The binder covered a patch of a bacterial peroxiredoxin where β-strands run beside a helix, with loops at the rim. This surface mixes nonpolar side chains with acidic, basic and neutral polar ones.

The target sequence was: MILGILVNSDKHLDDIVGLVKAAKDAGHGVKMFAMDDGTLLMEEICKQVGDGAEVAYCNHSAEPRGVKDVEGATSGSQYQNAVMVHDSDKVVVF

The binder was a nanobody (VHH) of 125 residues, which started as: QVQLVESGGGSVQAGGSLRLSCVASGDIFSRYTVGWFRQAPGKEREGVAALGSGGGTTYYADSVKGRFTVSLDNAKNTVYLQMNSLKPEDTALYYCAAAGPFPLGYLNPGEYDYWGQGTQVTVSA

Modelled complex:
Amino acid sequence: MILGILVNSDKHLDDIVGLVKAAKDAGHGVKMFAMDDGTLLMEEICKQVGDGAEVAYCNHSAEPRGVKDVEGATSGSQYQNAVMVHDSDKVVVF
Amino acid sequence: QVQLVESGGGSVQAGGSLRLSCVASGDIFSRYTVGWFRQAPGKEREGVAALGSGGGTTYYADSVKGRFTVSLDNAKNTVYLQMNSLKPEDTALYYCAAAGPFPLGYLNPGEYDYWGQGTQVTVSA
Repeated sequence: MILGILVNSDKHLDDIVGLVKAAKDAGHGVKMFAMDDGTLLMEEICKQVGDGAEVAYCNHSAEPRGVKDVEGATSGSQYQNAVMVHDSDKVVVF
Repeated sequence: QVQLVESGGGSVQAGGSLRLSCVASGDIFSRYTVGWFRQAPGKEREGVAALGSGGGTTYYADSVKGRFTVSLDNAKNTVYLQMNSLKPEDTALYYCAAAGPFPLGYLNPGEYDYWGQGTQVTVSA
């Protein structure tokens, strides 16, 4: 199973990290896309989840928020969001 | 410029194991999807296994599930393909390739932009 996670706000860090770890422990794939204020969490999410998820973020959202060059994540666009939704069996939004 | 170099190919008997390596120039595995492909003489290149950008998601062709494992060593900037329980039909030239994140087909060679030169795997009966 592939779980998609859309990160749209900066308020749910611990829940997101916990969900990724639980999904990985259950043998599921995880794809994540961050946009809007969710891009503010990218550095910390990637530090805590490591290789537990395939992660991209919206550059248009990230740039005005001073988020760039996040280790373990790819700067992208709404195209990556669409691919995540297409590929995932379930999608959760934060 | 992305450059990929495969190694670890060779000849083995059926039932044997090999581990292929793909070493990349630069830090590509955080930003790129990496795929293993193979091509037998007279056949089209086919997807074998893939590892999503950042190393979190793995994909396998049905013909290799349970026998092959793709993995990433970030410290060495190397992706591995562990091939167990090899069969004569696994004989092929194996390629490492890279694509941008979230390709529409992880095992579709048309989605990949960068390719290695290949390493030969030969499995005898």

All structures and binding outcomes here were predicted from models of the two proteins together, and none was measured. Residues are numbered sequentially along each chain rather than by an antibody scheme. A script chose the swaps, and each trial was built on and compared with the best design so far, called the reference. The first reference was the starting nanobody, which could not be placed reliably on the target.

Trial 1 made the swap T57P in CDR2, and for this variant the interface was predicted to bind worse. Proline removes a hydroxyl and restricts the backbone, but neither version had a dependable position on the target, so no contact could explain the result. The swap was dropped.

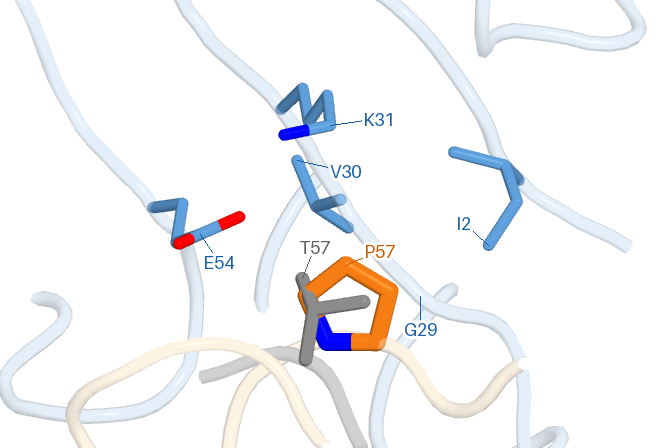
T57P is shown with the old side chain in gray, the new one in orange, and target Ile2, Gly29, Val30, Lys31 and Glu54 in blue. These views use one predicted model apiece and draw its polar contacts as dashes; only those that persist from model to model count as bonds in the text.

Trial 2 tested Y106F in CDR3, and its predicted binding placed it below the reference. The swap kept the aromatic ring and removed its hydroxyl. Both complexes were again too uncertain to interpret, and the starting design stayed.

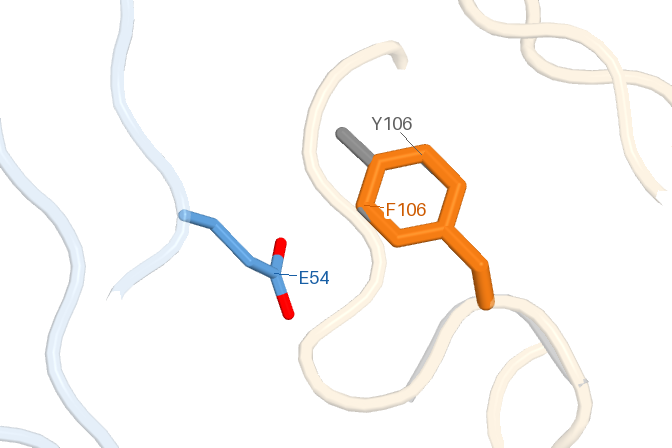
Y106F is shown near target Glu54, with the old binder laid onto the new pose.

Trial 3 introduced I28T in CDR1. With this swap adopted, the target was expected to be held far more tightly. The nanobody now settled into a defined position, although its Thr28 made no lasting contact with the target. The smaller, more polar side chain may have acted indirectly, through the shape of CDR1. This variant became the reference.

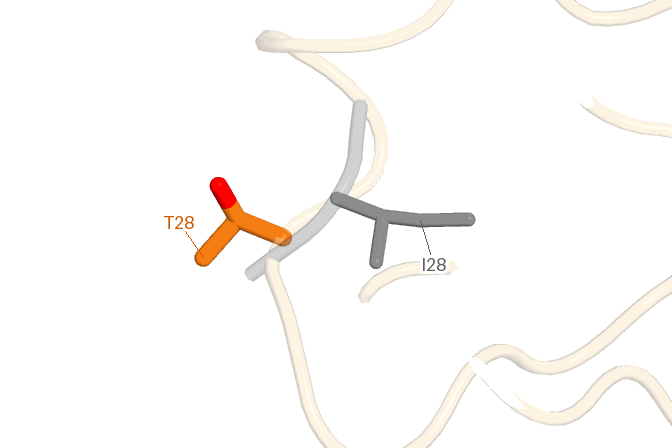
I28T is shown with the old binder laid onto the new pose and no target residue near enough to draw.

In trial 4, the CDR2 swap Y59R seemed highly unfavorable to modelled binding. In the reference, binder Tyr59 hydrogen-bonded to target Lys31 and Asp87 and rested against the aspartate. With arginine, the complex became uncertain. A tyrosine hydroxyl can both donate and accept hydrogen bonds, which may suit these oppositely charged partners better than a positive group does.

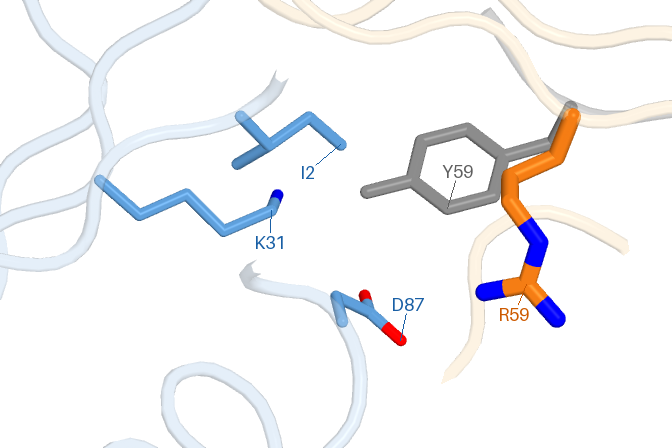
Y59R is shown on the earlier design's pose, with target Ile2, Lys31 and Asp87.

Edited by Y59K in trial 5, the binder was predicted to bind much less strongly. Lysine offered neither the ring that had lain against target Asp87 nor an acceptor for target Lys31, and no reliable placement emerged. As with arginine, repulsion from Lys31 may have contributed. Tyr59 stayed.

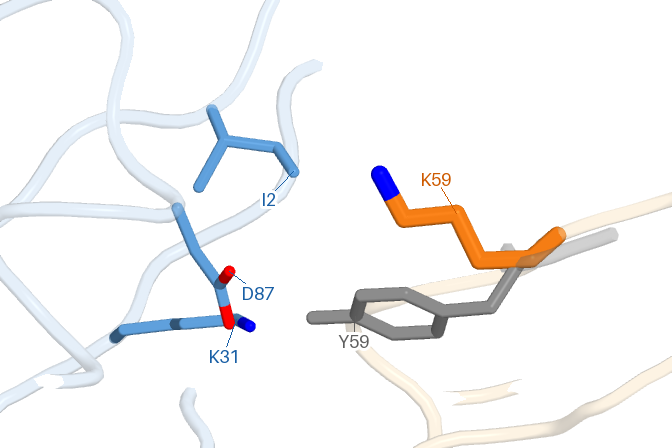
Y59K is shown with target Ile2, Lys31 and Asp87.

For the L104M variant of trial 6, the interface was computed to bind far worse. Leu104, in CDR3, had leaned on Tyr79 and Gln80 of the target helix. Methionine kept only Tyr79, and binder Ser30 also lost its packing against target Asp51. The branched leucine probably fitted this surface better than a longer, more flexible chain, and it was retained.

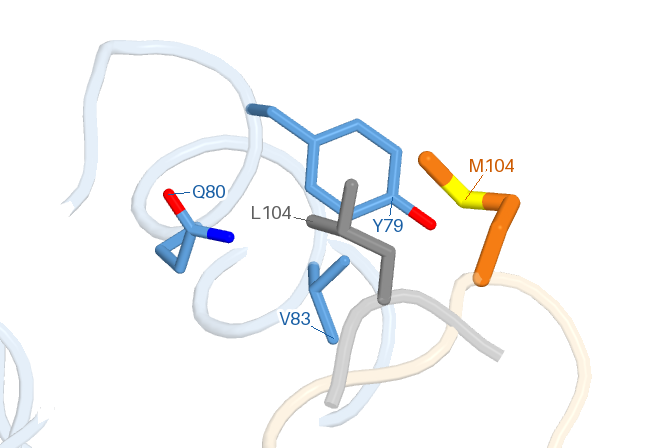
L104M is shown beside target Tyr79, Gln80 and Val83.

Trial 7 tested G54D in CDR2, and the prediction placed it below the reference. Binder Gly54 had only grazed target Asp51. The aspartate hydrogen-bonded through its backbone to target Lys24, bonded to the backbone of target Val30, and lay against target Ala53 and Glu54, bringing two negative charges together.

Binder Ser53 gained a backbone hydrogen bond to target Glu54, but the bonds from binder Thr57 to that glutamate and from binder Ser30 to target Asp51 disappeared. Repulsion and the lost bonds plausibly outweighed the added contacts.

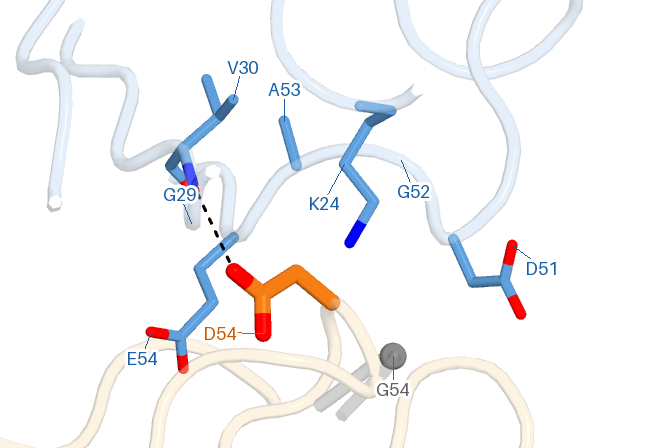
G54D is shown among target Lys24, Val30, Asp51, Ala53 and Glu54.

Trial 8 returned to Y106F, now alongside Thr28. Had it been adopted, the target would have been held far more weakly, according to the model. Binder Tyr106 had hydrogen-bonded to target Lys31 and Glu54 while lying against the glutamate. With phenylalanine the nanobody had no settled position, suggesting that this reference depended on the hydroxyl.

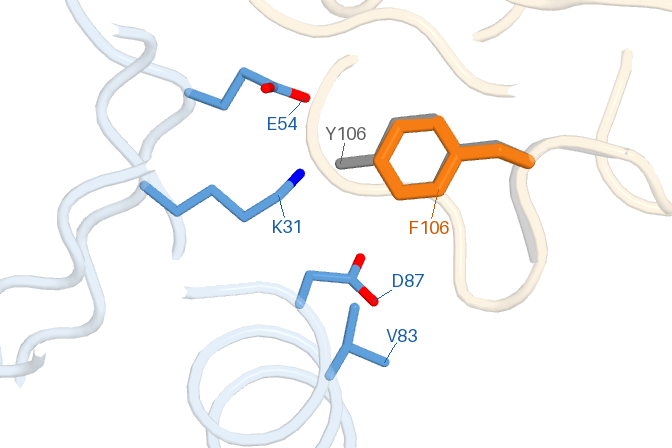
Y106F is shown on the earlier design's pose, with target Lys31, Glu54, Val83 and Asp87.

Trial 9 combined F29L in CDR1, T57P in CDR2 and G100P in CDR3, and together they appeared strongly unfavorable to predicted binding. Binder position 29 made no stable target contact before or after. Pro57 still touched target Ile2 but lacked threonine's hydrogen bond to target Glu54, while Pro100 just brushed target Thr74.

The backbones of binder Ser53 and Phe102 gained hydrogen bonds to Glu54, and binder Pro101 came away from target Ala73. These mixed changes did not explain so large a drop or single out one swap. The set was discarded.

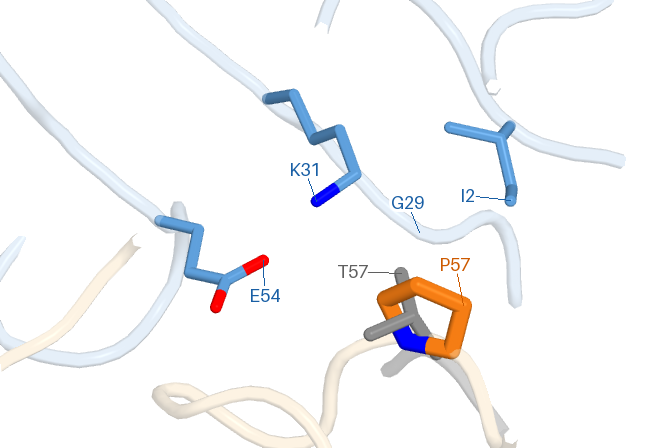
T57P is shown with target Ile2, Gly29, Lys31 and Glu54.

With Y59E in trial 10, the binder was expected to bind less strongly. Glutamate kept neither of tyrosine's links to target Lys31 and Asp87 and found no steady partner. Binder Ser30 also lost its hydrogen bond to target Asp51, and binder Thr57 its contact with target Ile2. Both signs of charge had now fallen short, pointing to a need for tyrosine's reach and neutral hydroxyl.

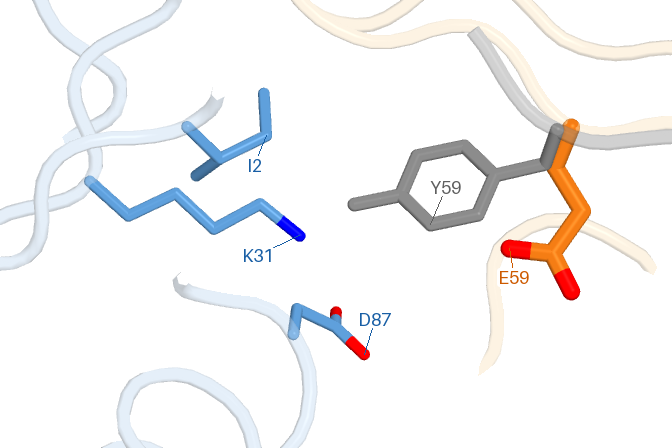
Y59E is shown with target Ile2, Lys31 and Asp87.

For the Y106P variant of trial 11, the modelled interface bound far worse. The proline side chain could not supply tyrosine's hydrogen bonds to target Lys31 and Glu54, and the complex lost its defined arrangement. This again suggested that the current reference relied on those bonds.

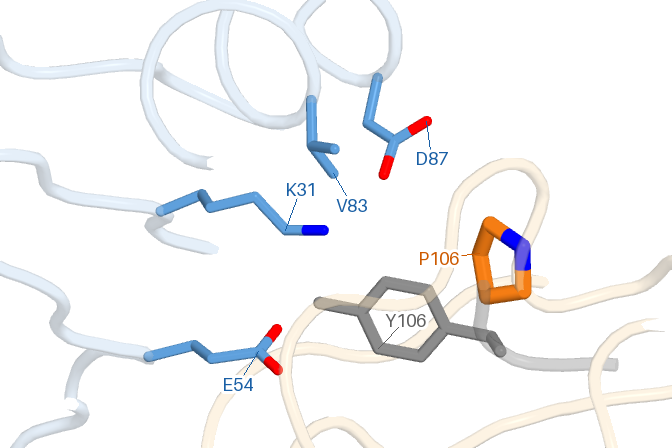
Y106P is shown with target Lys31, Glu54, Val83 and Asp87.

Trial 12 tried T57L, and computed binding put it far below the reference. Binder Thr57 had touched target Ile2 and hydrogen-bonded to target Glu54, whereas the leucine variant could not be positioned with confidence. Leucine is bulkier and has no hydroxyl, and either difference could have mattered in this setting.

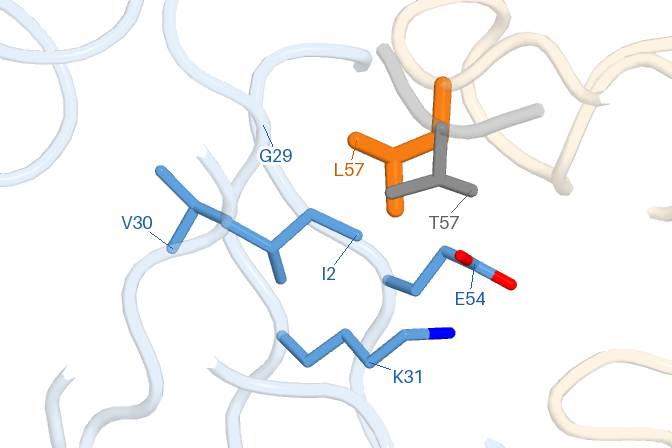
T57L is shown near target Ile2, Gly29, Val30, Lys31 and Glu54.

Trial 13 made the swap Y106H, with which the target was predicted to be held much more weakly. Histidine is aromatic and can form hydrogen bonds, yet it gave no trustworthy complex. Its shorter side chain may have been unable to reach target Lys31 and Glu54 as tyrosine had. The reference was unchanged.

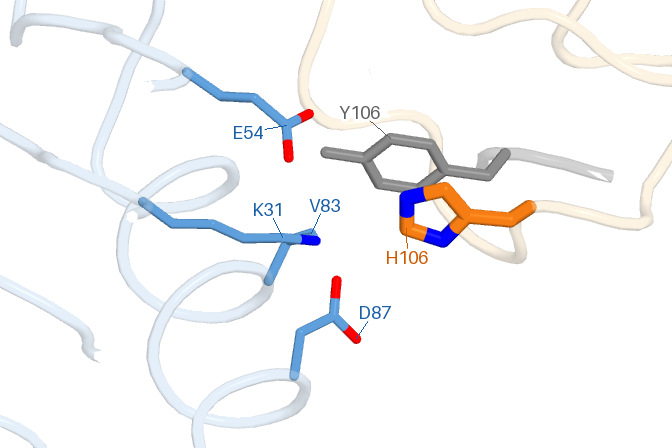
Y106H is shown with target Lys31, Glu54, Val83 and Asp87.

In trial 14, T57R, Y59R and F102R together seemed highly unfavorable to computed binding. Phe102, in CDR3, had nestled between Lys31, Glu54, Val55 and Ala56 of the target strands and Gln80, Val83 and Met84 of the helix. Arginines replaced this ring and both hydrogen-bonding CDR2 residues, leaving no reliable placement. Y59R had been very damaging alone, so the share of the other swaps was unclear.

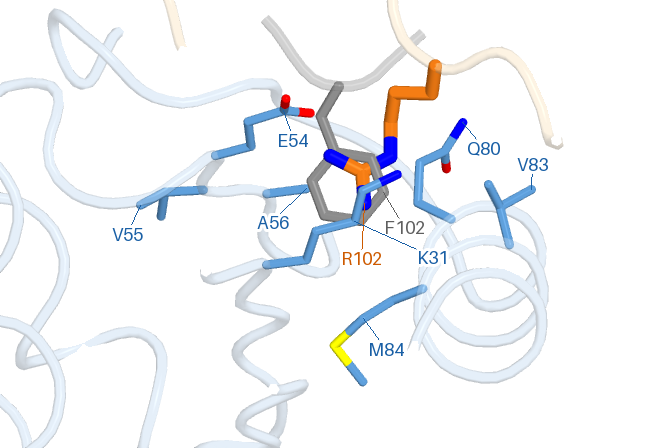
F102R is shown among target Lys31, Glu54, Val55, Ala56, Gln80, Val83 and Met84.

Edited by F102W in trial 15, the binder was predicted to bind less strongly. Tryptophan touched the same target residues as phenylalanine, but contacts shifted elsewhere. The backbone of binder Ser53 bonded to target Glu54, binder Gly56 paired backbones with target Val30, and binder Thr57 moved from target Ile2 to Gly29. Binder Ser30 lost both its hydrogen bond and its packing with target Asp51. The larger ring may have nudged the nanobody into a poorer seat, and Phe102 stayed.

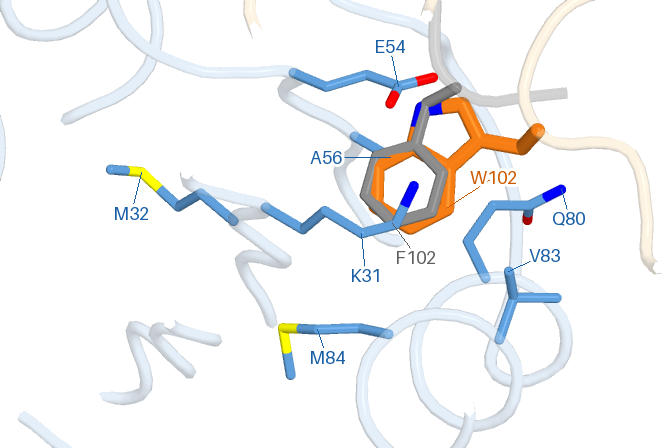
F102W is shown among target Lys31, Met32, Glu54, Ala56, Gln80, Val83 and Met84.

Trial 16 combined T57P in CDR2 with G100P and P103L in CDR3, and this variant's interface was predicted to bind better. Pro57 gave up the hydrogen bond to target Glu54 but lay across target Gly29, Val30 and Lys31 as well as Ile2. Pro100, like the glycine before it, had no persistent contact, and Leu103 only skimmed target Val83, as proline had.

Binder Ser53 now bonded to Glu54 through both backbone and side chain, and binder Gly54 paired backbones with target Gly52. Binder Ser30 let go of target Asp51, and binder Pro101 of target Ala73. A closer fit of CDR2 may explain the gain, though no single swap could be credited. Trial 9 had shared both new prolines, so omitting F29L, adding P103L or both separated the two results. All three swaps entered the reference.

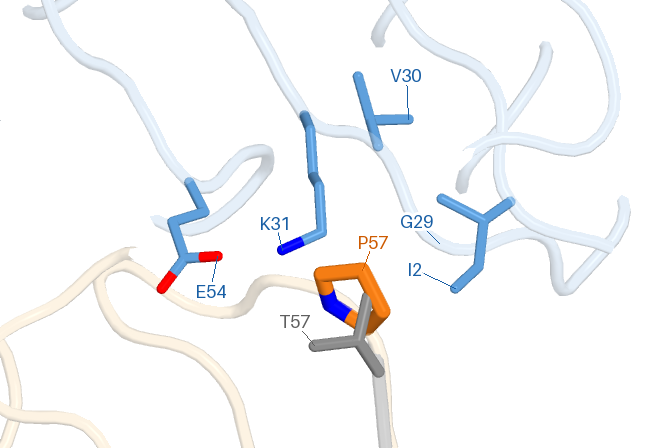
T57P is shown with target Ile2, Gly29, Val30, Lys31 and Glu54.

Trial 17 tested F102R alone, and predicted binding placed it far below the new reference. Binder Phe102 had sat against target Glu54, Val55, Ala56, Gln80 and Val83, with its backbone hydrogen-bonded to the glutamate. With arginine, no dependable complex remained. A flexible, charged side chain was probably a poor match for this partly nonpolar site, despite the nearby acid.

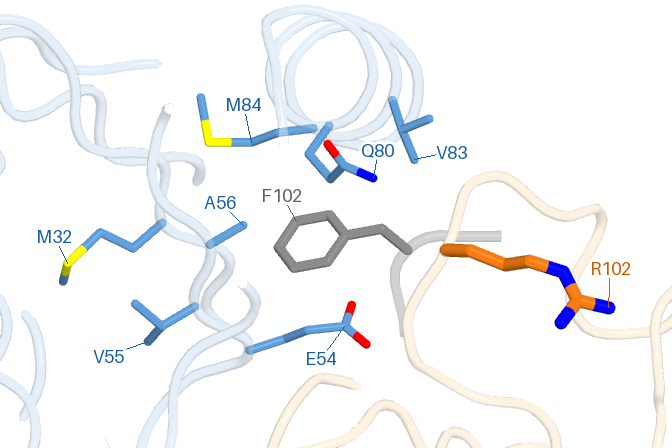
F102R is shown on the earlier design's pose, with target Met32, Glu54, Val55, Ala56, Gln80, Val83 and Met84.

Trial 18 applied Y106P to the updated reference. With it adopted, the target was expected to be held more tightly. Tyrosine's hydrogen bonds to target Lys31 and Glu54 vanished, and Pro106 made no lasting contact, while binder Leu104 moved along the target helix from Val83 to His86.

These contacts did not readily explain the gain from a swap that had fared so poorly in trial 11. With Ser53 now holding Glu54, the tyrosine may have become dispensable, and proline may have suited the altered CDR3. The swap was kept.

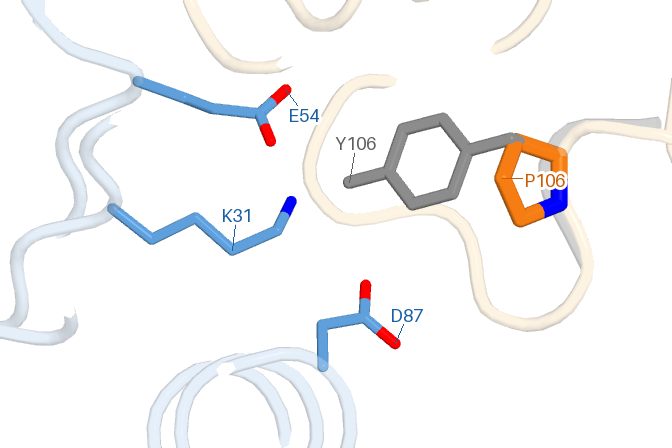
Y106P is shown with target Lys31, Glu54 and Asp87.

The best design overall carried I28T, T57P, G100P, P103L and Y106P. It was predicted to bind far better than the start, with a confidently modelled interface.

Its sequence was: QVQLVESGGGSVQAGGSLRLSCVASGDTFSRYTVGWFRQAPGKEREGVAALGSGGGPTYYADSVKGRFTVSLDNAKNTVYLQMNSLKPEDTALYYCAAAPPFLLGPLNPGEYDYWGQGTQVTVSA

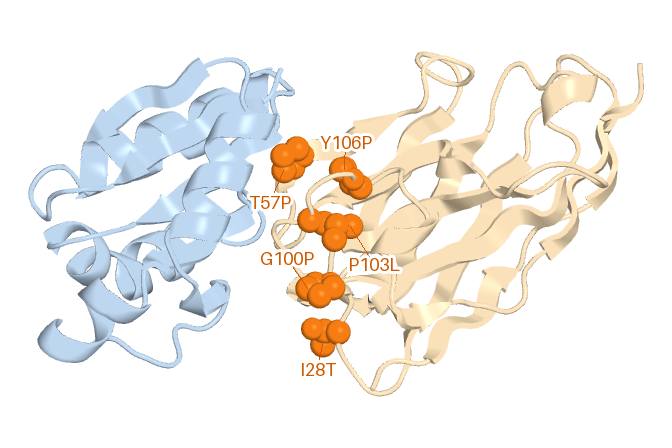
The whole final complex is shown with the target in pale blue, the binder in pale orange and the side chains that differ from the start as orange spheres.

Against this target, the predictions favored aromatic anchors at binder positions 102 and 59. Phenylalanine at 102 fitted between the target's strands and helix, where tryptophan did worse and arginine far worse. Tyrosine at 59 bridged target Lys31 and Asp87 and, in the final design, touched target Ile2. At 104, leucine was preferred to methionine against the helix.

In CDR2, the favored arrangement used compact residues: Pro57 against target Ile2 and Gly29 to Lys31, Ser53 hydrogen-bonded to target Glu54, and Gly54 paired in the final model with the backbone of target Ala53. Binder Arg31 added a salt bridge to target Glu71, and framework Asn74 a hydrogen bond to target Asp51, though neither was varied. Threonine at binder position 28 was strongly favored over isoleucine without any steady contact.

Some preferences depended on the surrounding residues. Pro57 was favored only together with Pro100 and Leu103, and position 106 preferred tyrosine until that set was present, after which proline did better. The predictions argued against charged side chains at binder positions 59 and 102, extra bulk at 102, leucine at 57, and an acidic residue at 54, next to the target's own Glu54.